# Fitting a minibinder to the strands of a glyoxalase

The site on this Desulfarculaceae glyoxalase posed a mixed chemical problem. Its strands and loops interleaved hydrophobic side chains with glutamates, basic residues and exposed backbone, so a helical binder had to cover the greasy patches without leaving polar groups stranded.

Target sequence: MELKLDHVHLRCQDLEAAVSYYQKMLGGEVVARIEARGMPLVRMKVGDVFLAFSPQRDDEPEPQSGLHWGTYELGFWVDDVQRAYEELKAKGAEFVIEPMELRPGVWAAFFLAPDGVKIEILHRD

Starting binder: RFEKLEKAREEAGEYKGFADFLVDKLEYYIEEAGDYSEEADDAAAEKLKAAIAKSEKGREAFK

Structure prediction before any mutation:
Amino acid sequence: MELKLDHVHLRCQDLEAAVSYYQKMLGGEVVARIEARGMPLVRMKVGDVFLAFSPQRDDEPEPQSGLHWGTYELGFWVDDVQRAYEELKAKGAEFVIEPMELRPGVWAAFFLAPDGVKIEILHRD
Amino acid sequence: RFEKLEKAREEAGEYKGFADFLVDKLEYYIEEAGDYSEEADDAAAEKLKAAIAKSEKGREAFK
Repeated sequence: MELKLDHVHLRCQDLEAAVSYYQKMLGGEVVARIEARGMPLVRMKVGDVFLAFSPQRDDEPEPQSGLHWGTYELGFWVDDVQRAYEELKAKGAEFVIEPMELRPGVWAAFFLAPDGVKIEILHRD
Repeated sequence: RFEKLEKAREEAGEYKGFADFLVDKLEYYIEEAGDYSEEADDAAAEKLKAAIAKSEKGREAFK
């Protein structure tokens, strides 16, 4: 069996705010806007993967923040963490961990995205 | 191993959530390299303490 990660699906309190955020911060490119059972769904390409966005339903709980079971963060590999940090910060990204060498040759920084999502930018090697 | 890093995590107090998050990342990458030296432990502990002290957003976001 050969597998490739196709997408991550994000549930959003404010669909268009989340879509705009990922377009602005990560250069996401909207590739589809569809309707499923009367609800909008947006598909976006970010680098080599897709993100899917759909709005919170009236009966869904508030997004969790902080540490929670399951996915801790979305990690993106970048050519240069310090440079990416500076670009993202200038765009208004809220970093919780500024560029740090986690070990020799591995750099990362972490910022907060909408709906409790944590994003890691990473360079290793 | 990671005795100093673990002590720094325990000293995080109310910032445990933030400390746990960063410790997981530090341990993962240090172990991935197979670096079980005291130097790696010392450096990781110092990075954790500095991040907790410096990052108001980290302290709040992981409460």

All structures and outcomes here were computed, with no assay behind them. A script chose the substitutions, and each round was compared with the parent, the best design so far. Below, residues numbered up to 63 are the binder's, and all higher numbers are the target's.

At the start, the binder's second helix lay across target I97, M100, L102 and F110, with K25 and E32 forming salt bridges. The third helix ran beside target E98 to E101, and the fourth reached V96 and the loop around L67.

## Round 1: F18->M and K47->R

Binder F18 rested on target I97, while K47 touched M100 and hydrogen-bonded to the E101 backbone. The pair left predicted binding about the same, and the parent stayed. M18 still met I97, and R47 kept the backbone bond while trading M100 for a salt bridge with E101. Elsewhere, F21 lost target K118 and A51 gained M100, so gains and losses may have cancelled.

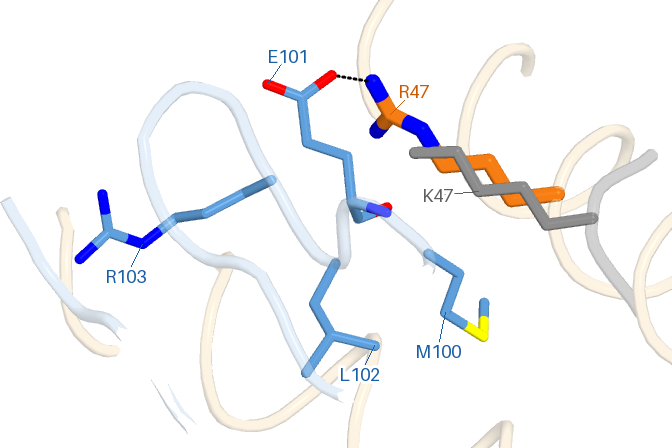
K47->R beside target M100, E101, L102 and R103, with the old side chain gray, the new one orange and target residues blue. Here and below, any dashes link polar atoms that lie close in one sampled model; the text counts only contacts that most of the models share.

## Round 2: Y29->F and E38->D

Binder Y29 lay against target L102, R103, V106 and L122, with a backbone hydrogen bond to R103; E38 had no lasting contact. This binder was predicted to grip about as well as the parent, which was retained. F29 kept most of those contacts, exchanging L122 for R124, and D38 stayed clear of the target. The ring probably mattered more than its hydroxyl.

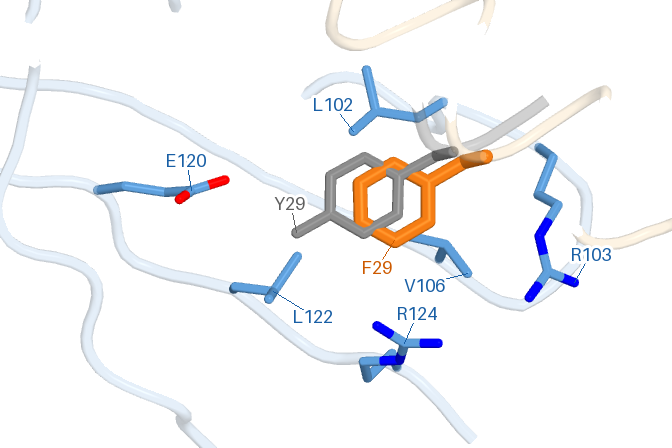
Y29->F among target L102, R103, V106, L122 and R124.

## Round 3: F18->L and K25->R

Binder F18 touched target I97, and K25 paired with E73 while leaning on F110. The modelled hold was essentially unchanged, and neither substitution was kept. L18 and R25 reproduced the old contacts, suggesting that another hydrophobe and another long cation could do the same jobs.

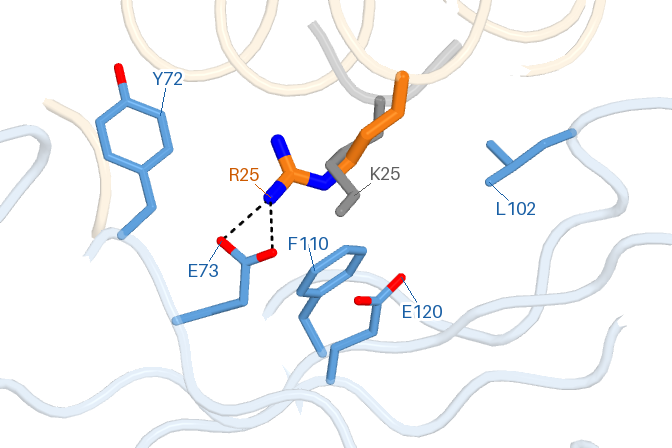
K25->R near target Y72, E73, F110 and E120.

## Round 4: G17->Q and L26->V

Binder G17 only grazed target L67, whereas L26 sat against L102. These substitutions hurt predicted binding and were dropped. The variant could not be placed reliably, so its contacts were unknown. Valine is shorter than leucine and less comfortable in a helix, and glutamine may have crowded the glycine's space; either could have been responsible.

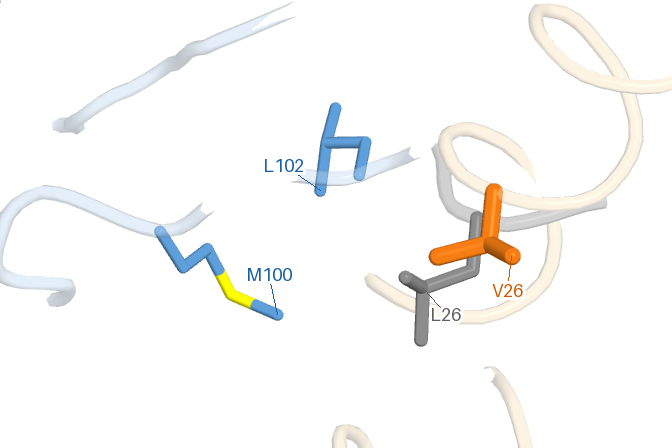
L26->V near target M100 and L102.

## Round 5: F18->M and E56->P

Binder F18 lay on target I97, and E56, at the start of the fourth helix, had no consistent partner. With this pair, the binder was predicted to grip better, and it became the parent. M18 retained I97 and P56 stayed off the target, while K25 gained L102 and A51 gained M100. Proline often suits the start of a helix and may have steadied this one. F18->M had brought no gain alongside K47->R, which hinted at the proline without isolating it.

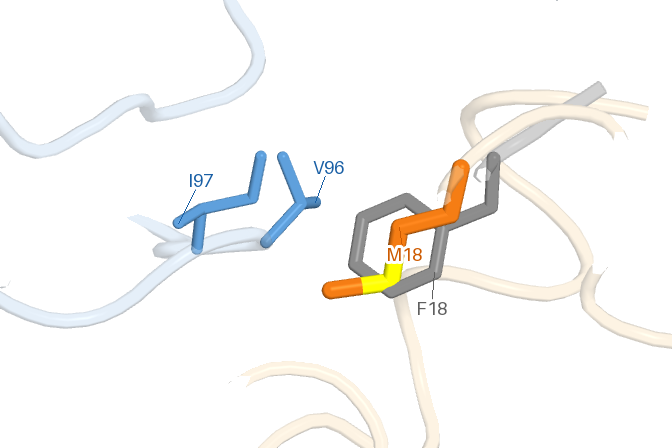
F18->M beside target V96 and I97.

## Round 6: M18->F and D20->S

Binder M18 touched target I97; D20 made no regular contact. The predicted hold loosened, so the parent stood. F18 met I97 again and S20 found no partner, but A51 lost M100 and A61 lost its backbone bond to K118. Methionine may have fitted this parent better, or serine may have weakened the helix; the contacts did not settle it.

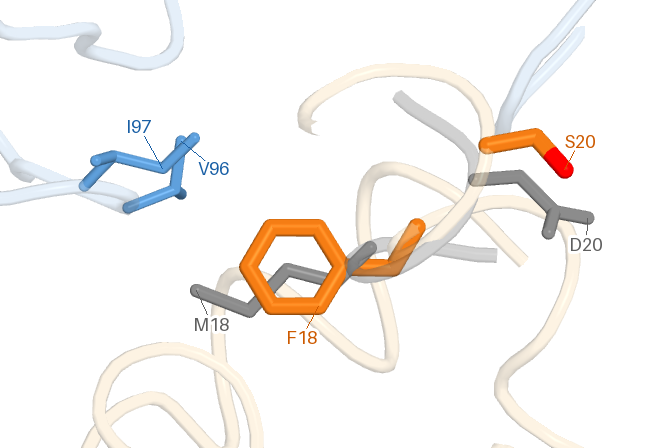
M18->F and D20->S, with target V96 and I97.

## Round 7: L26->A and K63->R

Binder L26 covered target L102, and the terminal K63 brushed S65, G66 and L67. The pair was predicted to hurt binding and was discarded. R63 made a backbone hydrogen bond with L67, but A26 hardly reached L102. F21 also lost I97, and E32 its salt bridge with R103. As in round 4, a smaller residue at 26 accompanied a decline, consistent with L102 needing a full-sized hydrophobic partner.

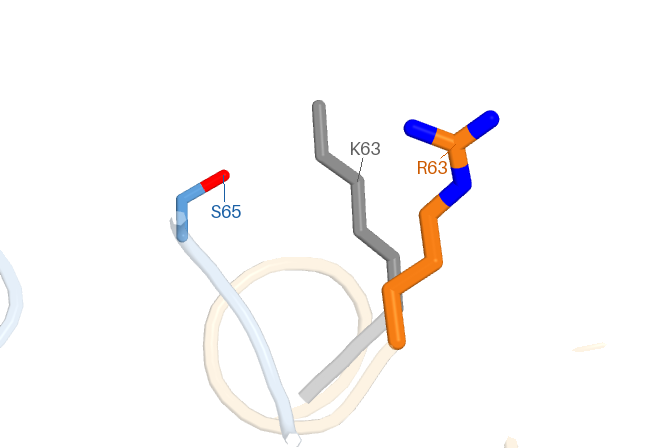
K63->R near target S65.

## Round 8: A33->Q and K47->R

Binder A33 touched target R103, while K47 lay against E101 and bonded to its backbone. The computed grip improved, and both substitutions entered the parent. Q33 stayed on R103; R47 kept the backbone bond and added a salt bridge with E101 and contact with L102. Nearby, binder K54 bonded to the P99 backbone, and S55 shifted from V96 to I97 and the E98 backbone.

Arginine's reach and broad guanidinium group plausibly suited this acidic strand. It had brought no gain in round 1, however, so the benefit may have depended on Q33 or P56.

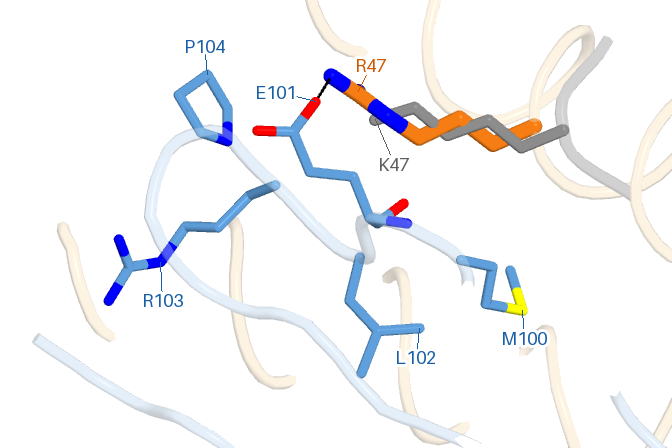
K47->R along target M100 to P104.

## Round 9: Y15->F and E27->R

Neither binder Y15, in a loop, nor E27, in the second helix, engaged the target consistently. With these substitutions the predicted hold tightened, and the variant became the parent. Both new residues also stayed off the interface, and the only added contact was R47 settling against target E101. That hardly explained the gain, which may have come from the binder's own fold or its more positive charge.

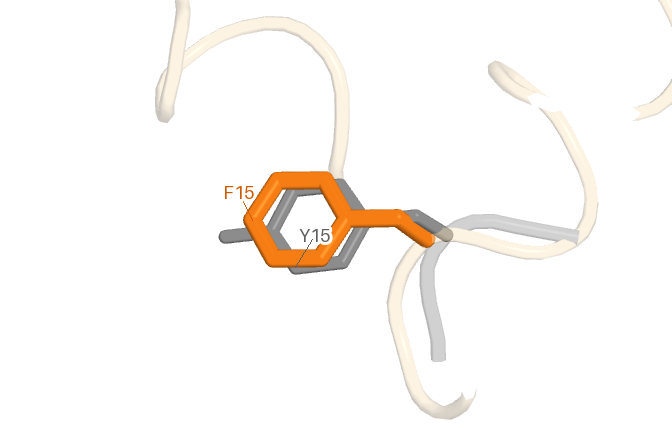
Y15->F, with no target residue close enough to be drawn.

## Round 10: L26->Q and R47->G

Binder L26 rested on target L102, and R47 engaged E101 through both side chain and backbone while also touching L102. The changes hurt predicted binding and were not kept. Q26 still reached L102, though with a polar amide, and G47 merely skimmed M100. Losing the E101 interactions was a likely cost, but glycine could also have destabilized the helix, and Q26 may have contributed.

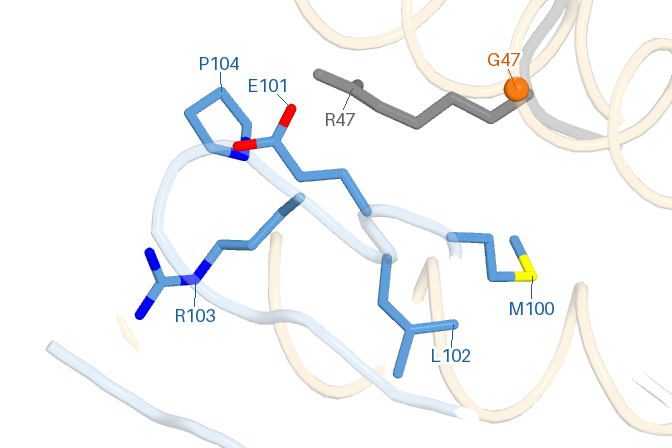
R47->G beside target M100 to P104.

## Round 11: G17->W and K57->F

Binder G17 sat just within reach of target L67; K57 formed a salt bridge with E94 and lay over V96. This binder was predicted to grip far worse, and the parent remained. No dependable binding mode emerged. Phenylalanine could not have replaced the charge pairing, and tryptophan, like glutamine in round 4, may have been too large for position 17.

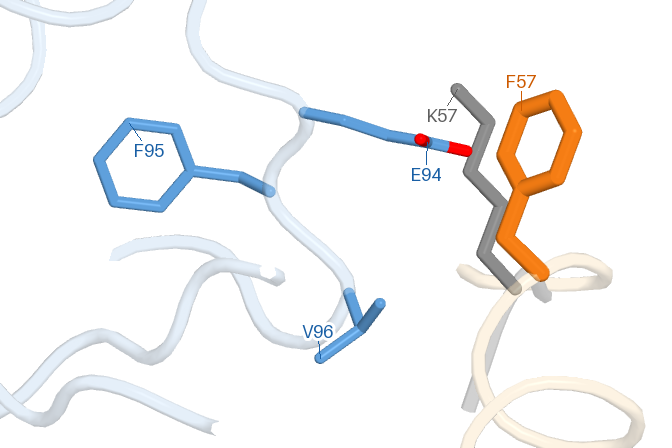
K57->F near target E94, F95 and V96.

## Round 12: F21->Y and A51->I

Binder F21 nestled among target Y72, I97 and F110, and A51 touched M100. The modelled hold loosened greatly, and the pair was rejected. Y21 gained a hydrogen bond to E73 but left I97, as did binder L22, while I51 remained on M100. The hydroxyl may have drawn the ring off its hydrophobic seat, or the bulkier isoleucine may have wedged the surfaces apart.

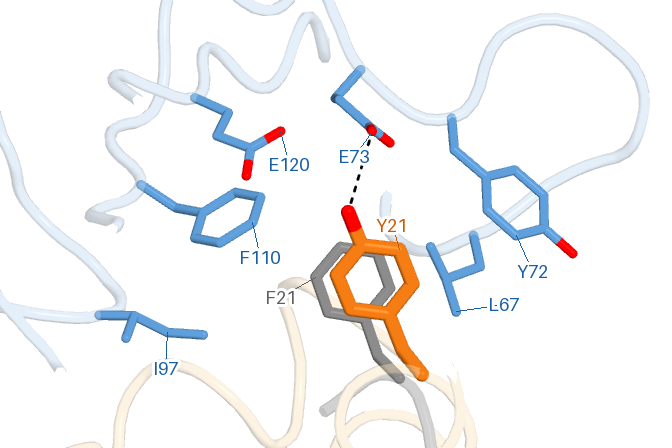
F21->Y among target Y72, E73, I97 and F110.

## Round 13: K54->M and S55->T

Binder K54 lay along target E98 and bonded to the P99 backbone; S55 touched I97 and bonded to the E98 backbone. These modest-looking substitutions badly hurt predicted binding and were set aside. The complex was too uncertain to read. Methionine lacks lysine's charge and hydrogen-bond donor, and threonine's extra methyl may not have fitted this short binder loop.

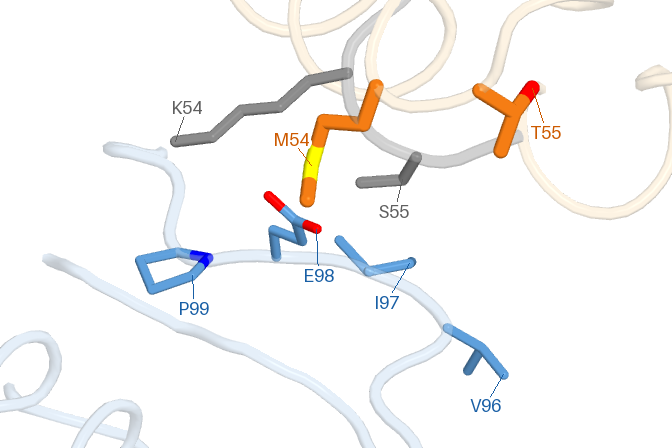
K54->M and S55->T, laid onto the parent's pose, beside target V96 to P99.

## Round 14: Q33->E and R47->N

Binder Q33 leaned on target R103, and R47 spanned E101 and L102. The predicted grip was worse, leaving the parent in place. E33 gained a salt bridge with R103, but N47 kept only the bond to the E101 backbone, and K25 lost L102. The new ion pair apparently did not make up for a shorter, neutral residue at 47.

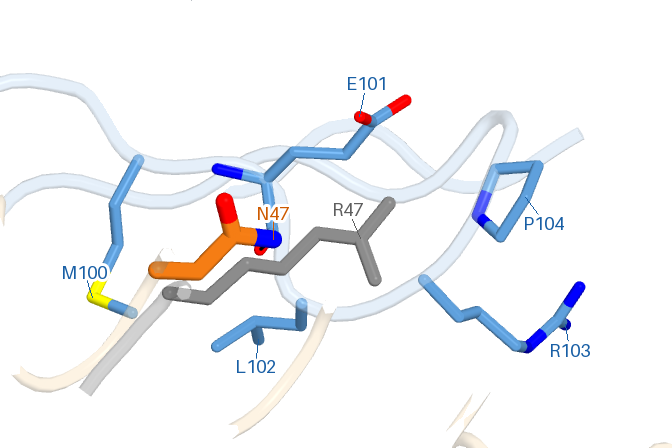
R47->N along target M100 to P104.

## Round 15: F21->W and R47->D

Binder F21 occupied the patch formed by target Y72, I97 and F110, while R47 paired with E101. The predicted hold became far looser, and neither change survived. The model offered no trustworthy placement. Aspartate would have faced a like charge at E101, and the indole may have overfilled the space available to F21.

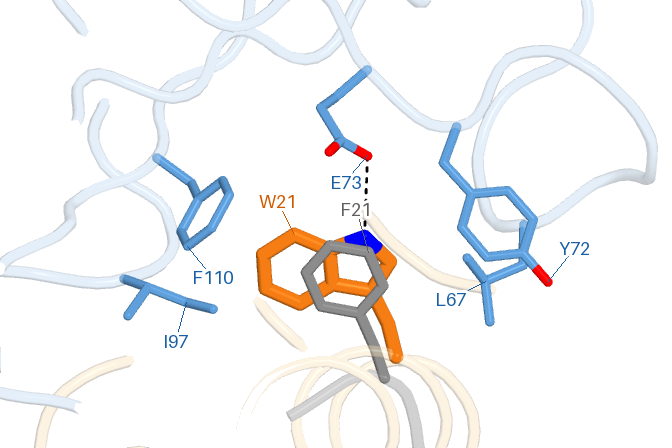
F21->W among target L67, Y72, E73, I97 and F110.

## Round 16: R47->F and A61->H

Binder R47 held target E101 and touched L102; A61 sat against V96, its backbone bonded to K118. The pair was predicted to hurt binding severely and was dropped. With no credible complex, the reasons were conjectural: phenylalanine offered E101 no polar partner, and histidine needed much more room than alanine.

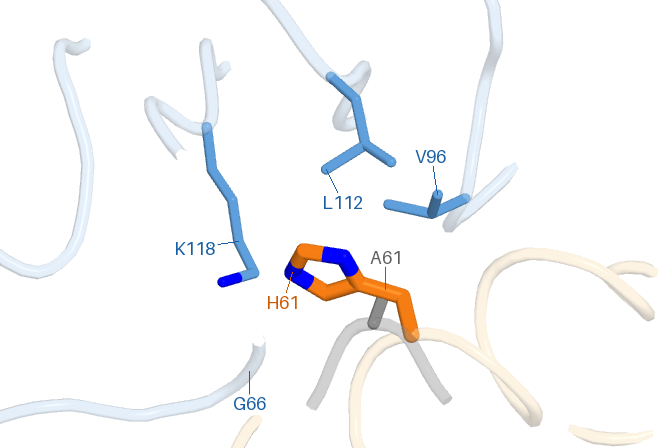
A61->H, laid onto the parent's pose, near target G66, V96, L112 and K118.

## Round 17: R47->K and K57->M

Binder R47 and K57 formed salt bridges with target E101 and E94, and touched L102 and V96, respectively. This variant's computed grip was far worse, so the parent was kept. K47 retained just the E101 backbone bond, and M57 touched E94 without a charge to offer. Between them, K54 lost E98 and P99, and S55 lost I97. Losing both ion pairs probably loosened this whole edge of the interface.

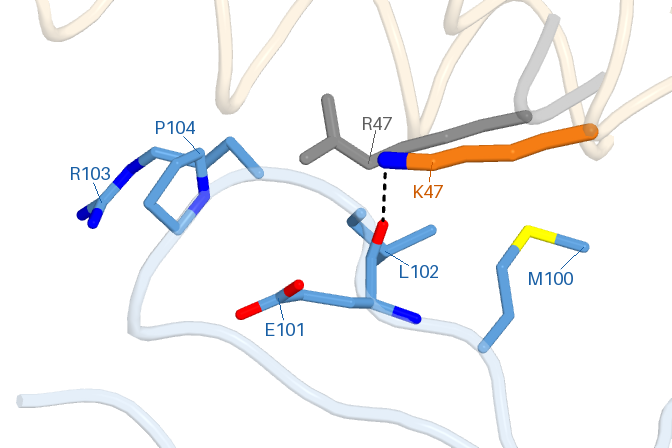
R47->K beside target M100 to P104.

## Round 18: G58->Y and K63->S

Binder G58 and K63 made backbone-to-backbone hydrogen bonds with target V96 and L67, respectively. The predicted hold loosened sharply, and the variant was discarded. S63 preserved its bond, whereas Y58 lost its own and lay against E94 and V96. S55 also came away from I97 and E98. Glycine had probably allowed a closeness of backbones that tyrosine prevented.

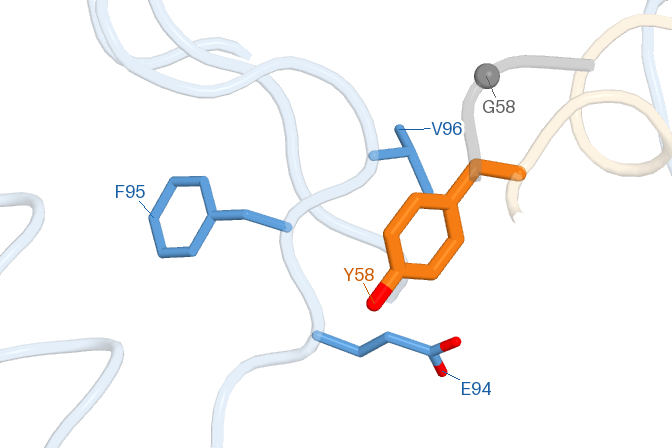
G58->Y near target E94, F95 and V96.

## Round 19: A51->M and S55->W

Binder A51 faced target M100, and S55 touched I97 while bonding to the E98 backbone. The substitutions greatly hurt predicted binding, and the parent stood. The variant's position on the target was unresolved. Both changes added bulk where small residues had fitted closely, so crowding seemed likely, as it may have been in rounds 12 and 13.

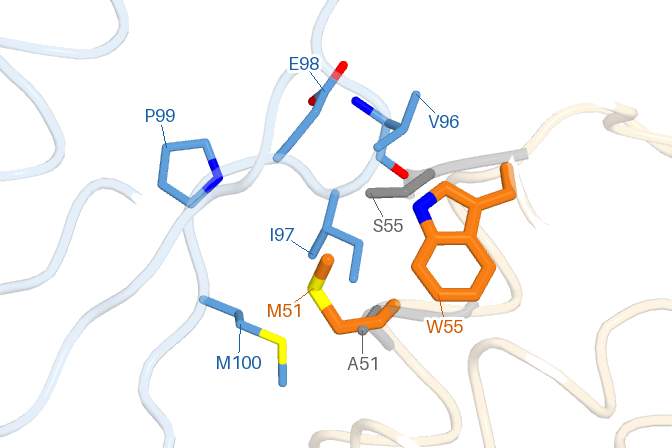
A51->M and S55->W, laid onto the parent's pose, beside target V96 to M100.

## The resulting design

The best design came from round 9 and carried Y15->F, F18->M, E27->R, A33->Q, K47->R and E56->P. Its interface was modelled with confidence, and its predicted binding was far better than the starting binder's.

Final binder: RFEKLEKAREEAGEFKGMADFLVDKLRYYIEEQGDYSEEADDAAAERLKAAIAKSPKGREAFK

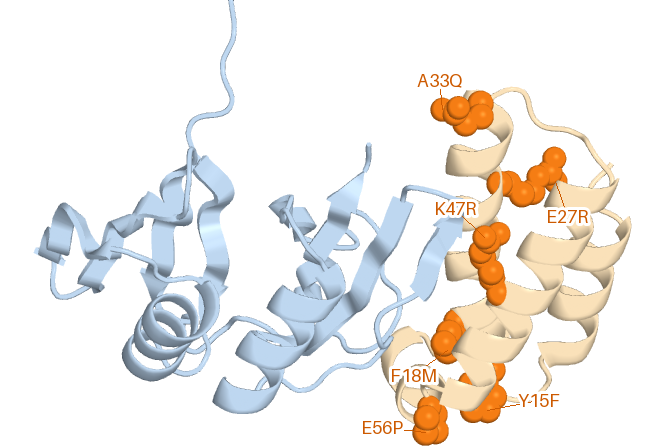
The final complex, with the target pale blue, the binder pale orange and side chains that differ from the start as orange spheres.

## What this target wants from a binder

Since substitutions always came in pairs, preferences at single positions remained inferences. The predictions favored a hydrophobic face on the second helix: M18 and L22 against target I97, phenylalanine at 21 among Y72, I97 and F110, leucine at 26 on L102, and an aromatic ring at 29 over L102, R103 and V106.

Around that face, they favored complementary charges: a long cation at binder 25 for target E73 and E120, E32 for R103 and R124, arginine at 47 for E101, and K57 for E94. Binder K54, S55 and G58 supplied hydrogen bonds to the target backbone from V96 to P99. Away from the interface, P56, F15 and R27 accompanied predicted gains, perhaps by supporting the fold.

The predictions argued against variants that enlarged F21, shrank L26 or made it polar, or removed the positive charges at 47, 54 and 57. They likewise favored keeping binder 17, 51, 55, 58 and 61 small, probably so that the binder could stay close to the target's surface.